The target was a SiaC family regulatory phosphoprotein domain-containing protein from Steroidobacteraceae: MERLTLAATQFTPLVDFDYASRALTLQGESYPENAAEFYRPILSALREYASDGAQSGKTTVTLQFAYVNSSSTRSLQQLLTLLDAAARDGASIEVRWLVELDDDVMTELGVDLLSDKSSLSYEIVSR

The starting design was a 63-residue minibinder: MKIPPVKIEIERRGNTVTIVVPWDELSPRQRRRVKRFLRRLARRGRVRKVEYSDGELTIRAEA

Predicted structure:
């Protein structure tokens, strides 16, 4: 699999899926004009990564958003559901949802997205 | 009728409170109450960490 790297724009997050280190990152703001189109290659890459055989190492997924619109939230729900399914099937996955200190909106979003993902290990950390 | 208490562990060290919730054993109603509590803490800027692993939810908050 090729490393997936998308530079941040003013409307879309930085994306860095480094499969060699098993570190997957999305960081920045997310309000693309068409969220489904933006996230489609990201979800496709993640499905391929999850299906690429037995996982012997831990995958760390870092999600750090300053802002997420409602259509992006739906895509992030799909992303986390995919990770939860992989974890249910035996993959070792930890999600780190990083928020700025006192960012109650992003903290609540992290709670809403992650609290029903019962096979996925996660932490919501304010920095 | 009385609802059996859920075993929630609470520990205070200085200005930090740690709450351990047996999330996987909670009913949907109990989970909604915990989520509501978390949202209230988040609005007050008191949540330092929420961690979930192996069916257990750990909340660290400012006292």

The site had two parts. A target helix presented the acidic D104, E108 and D112 alongside T107, V111 and S115, and a strand running from S121 to S126 offered its backbone for pairing. The binder laid its first helix, bearing K35, L38, R39, A42 and R43, against the helical part. Its third strand paired with the target's, with binder R48, V50 and Y52 hydrogen-bonded through the backbone to target S126, I124 and Y122, respectively.

All structures and binding effects described here were computed rather than observed. Each variant was made from, and compared with, the best design so far, called the reference.

The first variant carried Y52->A. The binder's tyrosine had rested against target S118 and Y122 and hydrogen-bonded to the backbone of S118. The modeled complex suggested that the mutation left binding about the same. Alanine gave up the contacts with S118 but kept the backbone pairing and packing with Y122, while binder G45 gained a backbone hydrogen bond to target D104. The ring appeared dispensable in this setting, perhaps because the strand pairing survived without it.

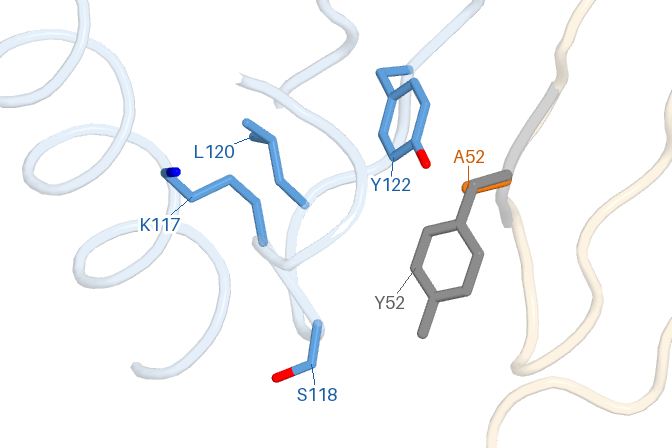
Y52->A beside target K117, S118, L120 and Y122, with the old side chain in gray, the new one in orange and target residues in blue. Throughout, dashed lines are the polar contacts of just the one model drawn; some don't hold up in repeat predictions, and the text doesn't count them.

R39->E + R43->K altered the binder helix, where R39 had lain against target E108 and formed a salt bridge with D112, and R43 had paired with E108. The mutations seemed to diminish predicted affinity. The variant could not be placed reliably on the target. A carboxylate facing an acidic surface was a plausible source of repulsion, although its effect could not be separated from that of the lysine.

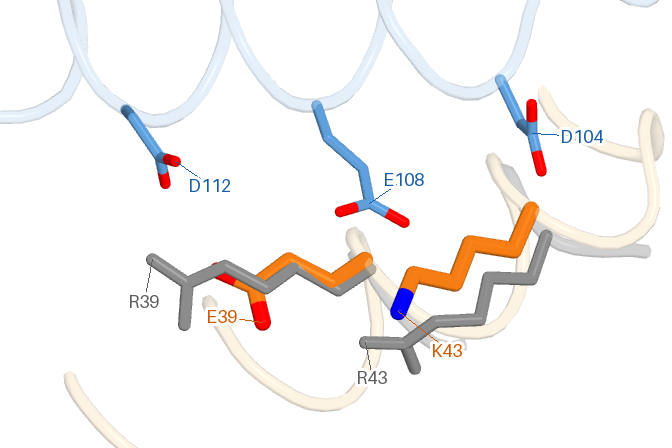
R39->E + R43->K, laid onto the reference pose near target D104, E108 and D112.

A42->K + R43->Q replaced the binder alanine that touched target T107 and the arginine that bridged to target E108. With these mutations made, predicted binding stayed roughly where it was. No dependable pose emerged, so this was weak evidence that either side chain fitted. The helix kept its net charge, which may have mattered opposite so acidic a surface.

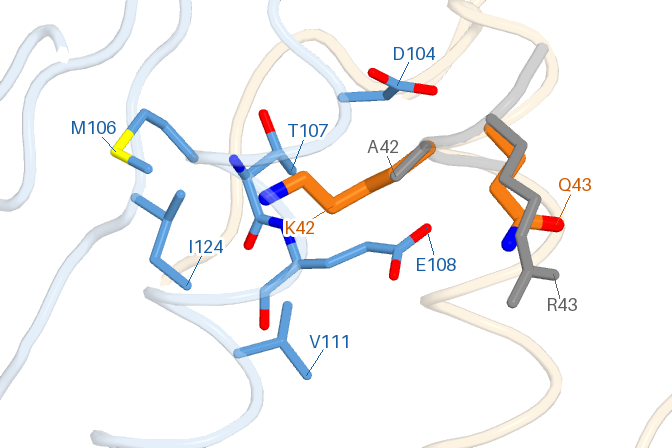
A42->K + R43->Q, laid onto the reference pose near target D104, T107, E108 and V111.

Y52->T put threonine in place of the binder ring that lay against target S118 and Y122. Per the model, binding moved downward relative to the reference, and the arrangement of the complex was uncertain. Since alanine had been tolerated, loss of the ring alone was an unlikely cause. Threonine's branched shape or its hydroxyl may have suited the spot poorly.

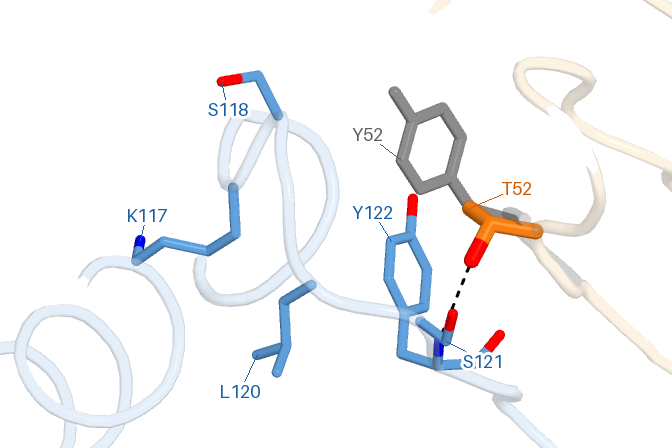
Y52->T with target S118, L120, S121 and Y122.

V50->M changed the middle of the binder's pairing strand, where valine had met target I124 through both backbone and side chain. The modeling suggested that this loosened binding, and it yielded no trustworthy set of contacts. Valine is compact and favors strand geometry, so the longer, more flexible methionine may have supported the pairing less well.

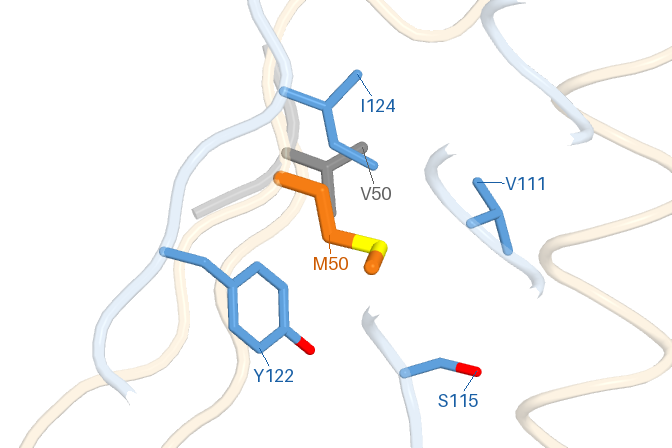
V50->M among target V111, S115, Y122 and I124.

R39->K exchanged one positive side chain for another at the binder position that touched target E108 and bridged to D112. The mutation seemed to enhance predicted affinity greatly, and the variant became the reference. Lysine kept the same contacts, while binder K35 gained packing against target V111 and binder R43 against target E108. Its smaller charged group may have let the helices settle together while preserving the salt bridge.

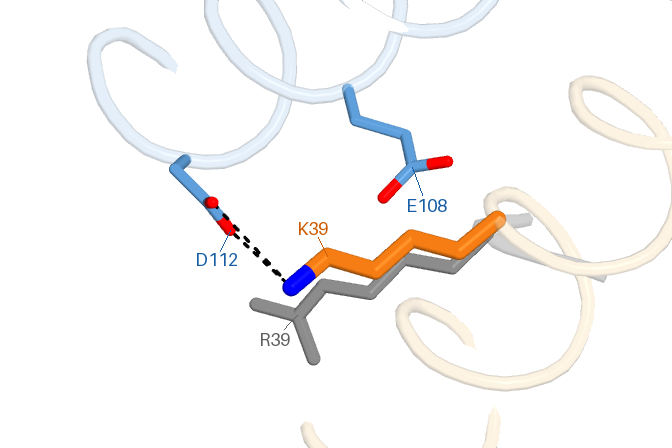
R39->K facing target E108 and D112.

With K39 carried forward, R43->Q + Y52->L altered both parts of the interface. Binder R43 had packed and paired with target E108, and binder Y52 had contacted target S118 and Y122. When both were replaced, predicted binding went down sharply, and no pose could be assigned with confidence. An uncompensated loss of positive charge and a poorly fitting branched residue at position 52 were both possible causes.

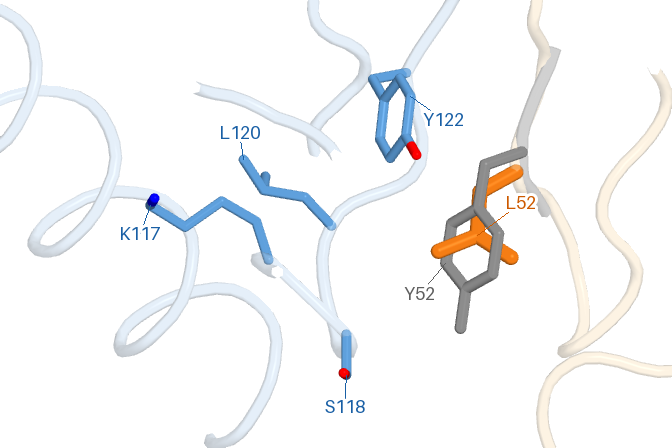
Y52->L near target K117, S118, L120 and Y122.

A42->Y placed an aromatic ring where the binder's methyl group had met target T107. Per the model, binding moved far below that of the reference. The new contacts could not be established, but a bulky, rigid ring probably had too little room between the helices. The flexible lysine tried earlier had shown no such cost, though in a weaker design and alongside another mutation.

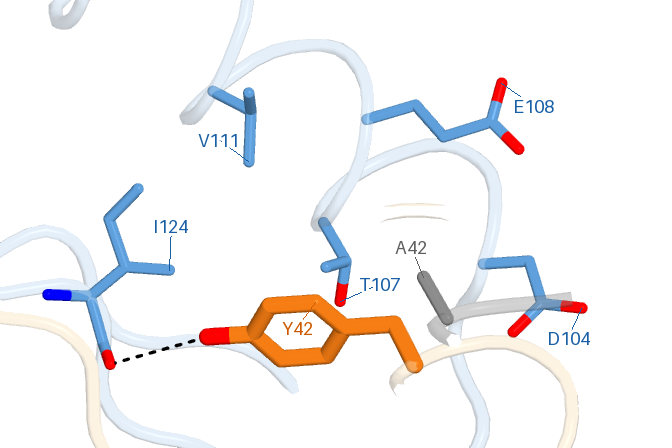
A42->Y amid target D104, T107, E108, V111 and I124.

L38->I + E51->S changed a binder leucine that rested on target V111 and a binder glutamate that only grazed target Y122 and E123. The modeled complex suggested that the pair tightened binding, and both mutations were carried into a new reference. I38 made only marginal contact with V111, S51 lay against E123, and binder A42 gained contact with target D104. Removing a negative charge near E123 was a reasonable explanation, but a shift in helix packing could also have contributed, and neither mutation was tested alone.

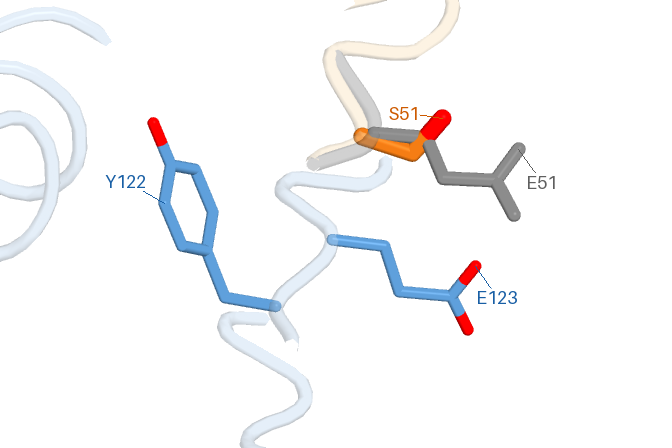
E51->S beside target Y122 and E123.

A42->R introduced a long, positive side chain at the binder position now touching target D104 and T107. It seemed to diminish predicted affinity severely. Arginine retained that packing and formed a salt bridge with D104, and binder V47 gained a backbone hydrogen bond to target S126. Along the helix, however, binder K39 switched its salt bridge from target D112 to E108, R43 lost its bridge to E108, and K35 no longer rested on target S115. Accommodating the arginine apparently disturbed a network worth more than the added charge pair.

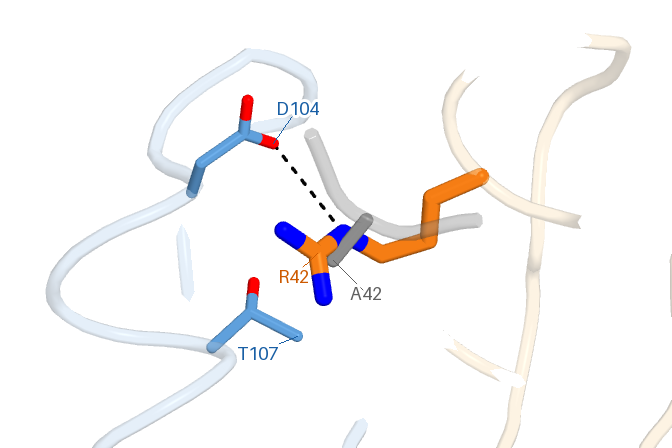
A42->R against target D104 and T107.

R43->I + G45->I replaced the binder arginine that packed and paired with target E108, together with a loop glycine that brushed target D102. With these mutations in the binder, predicted binding dropped steeply. I43 scarcely reached target D104, I45 found no lasting partner, and binder A42 lost its packing on D104. New contacts from binder R46 to target L101 and from V47 to S126 did not compensate. The missing salt bridge was a likely contributor, although isoleucine may also have strained the loop.

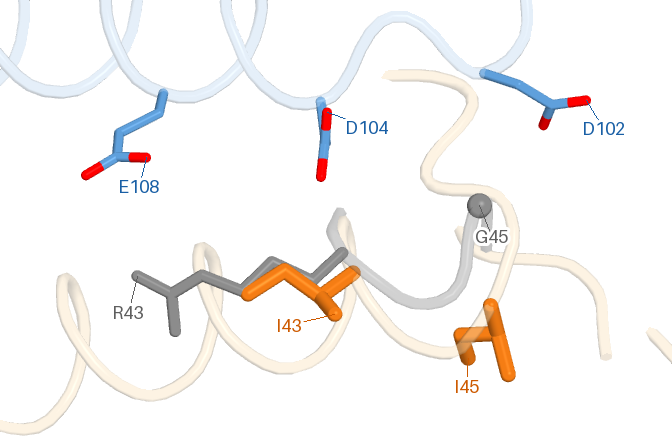
R43->I + G45->I near target D102, D104 and E108.

Y52->T was then made in the reference containing I38, K39 and S51, whose tyrosine still contacted target S118 and Y122. Per the model, binding again moved downward. Threonine preserved the pairing and packing with Y122 and added a hydrogen bond to its backbone, but no longer reached S118. Alanine had lost S118 without penalty in the starting design, so these contacts did not fully explain the result.

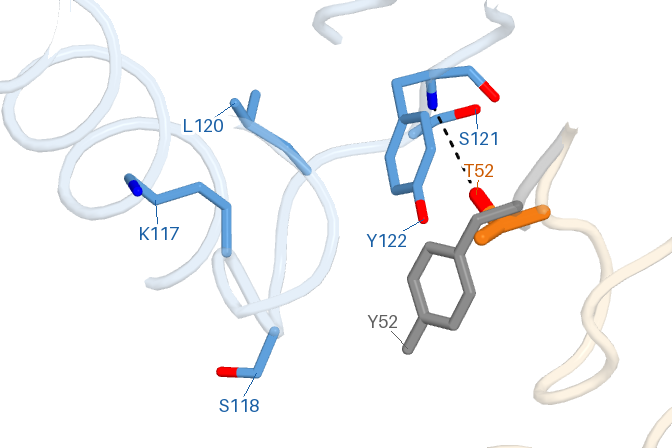
Y52->T alongside target K117, S118, S121 and Y122.

G45->K + S51->R added positive charge where the binder's glycine had skimmed target D102 and its serine had lain against target E123. The modeled complex suggested little change in binding, and the reference was retained. K45 touched D102, hydrogen-bonded to its backbone and bridged to target D104. R51 packed against E123 and formed salt bridges with it and target E94, while binder K49 lost its packing on E123. Exposed charge pairs often barely repay the cost of shedding water and ordering long side chains, as may have happened here.

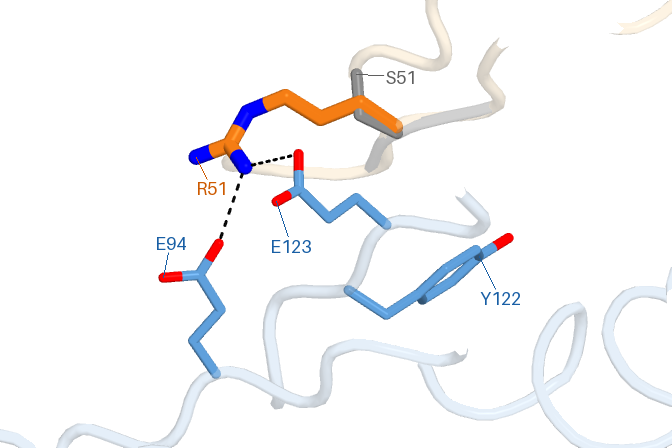
S51->R with target E94, Y122 and E123.

W23->Y + G45->R changed two binder loop residues, the tryptophan lying on target S115 and the glycine at the fringe of target D102. The pair seemed to lower predicted affinity. Y23 hydrogen-bonded to the backbone of S115, R45 rested on D102, and binder K35 shifted its packing from S115 to target D112. Reduced cover over S115 may have been costly, but the effects of the two mutations were not separated.

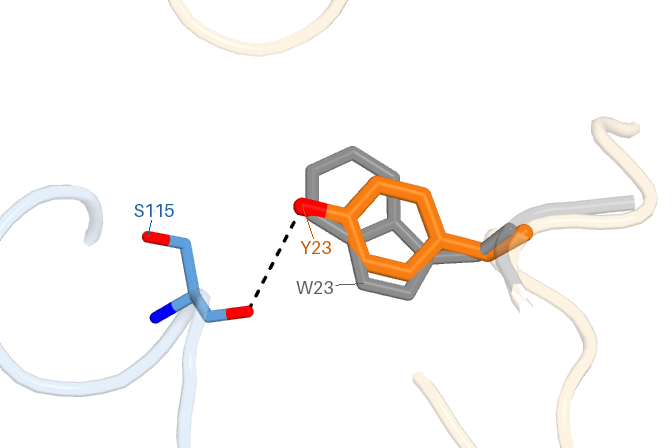
W23->Y next to target S115.

P5->G replaced a binder loop proline that had no persistent contact with the target. With this mutation, predicted binding went up, and the variant became the reference. Glycine made no steady contact either, so the interface offered no explanation. An indirect effect of greater backbone freedom on the binder's fold was possible.

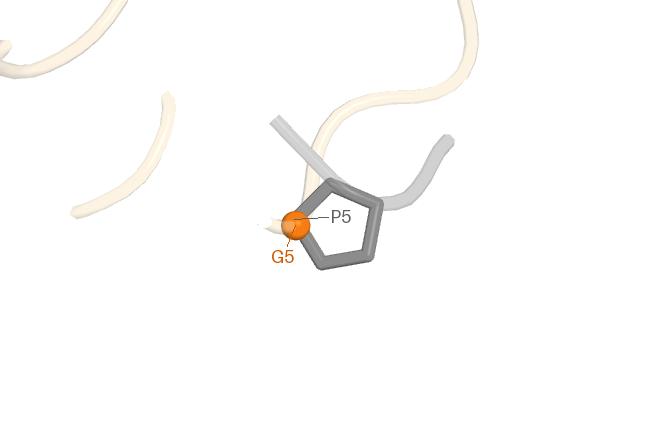
P5->G, with no target residue close enough to be drawn.

R48->Q altered the binder strand residue that leaned on target L101 and paired through its backbone with target S126. Per the model, binding moved neither clearly up nor down, and the reference kept its arginine. Glutamine lost the contact with L101 but maintained the hydrogen bond, suggesting that the backbone mattered more here than the side chain.

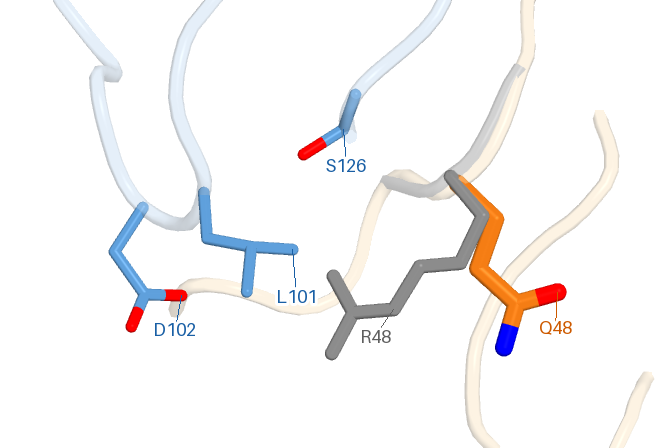
R48->Q near target L101, D102 and S126.

The best design overall carried P5->G + L38->I + R39->K + E51->S. Its interface was modeled with confidence, and it was predicted to bind far better than the start: MKIPGVKIEIERRGNTVTIVVPWDELSPRQRRRVKRFIKRLARRGRVRKVSYSDGELTIRAEA

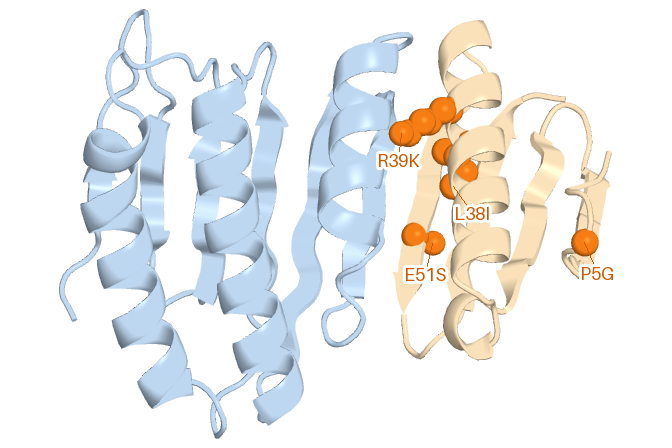
The whole final complex, with the target in pale blue, the binder in pale orange and the side chains changed by P5->G + L38->I + R39->K + E51->S as orange spheres.

Against this target, the predictions favored a binder helix with well-placed positive charges: K35 and K39 facing target D112, and R43 facing target E108. Lysine was much preferred to arginine at binder position 39. Alanine suited position 42, close against target D104 and T107, where tyrosine and arginine were heavily penalized. No variant that replaced R43 or W23 improved predicted binding, although each carried a second mutation.

The predictions also favored a binder strand paired with target Y122, I124 and S126. Valine was preferred to methionine at binder position 50, and serine at 51 did well in company with I38. Position 48 accepted glutamine, while position 52 suited tyrosine, tolerated alanine in the starting design and disfavored threonine. Away from the interface, glycine was preferred to proline at position 5. The likely things to avoid were negative charge opposite the target's acidic residues, bulky groups between the helices, and new salt bridges gained at the expense of existing ones.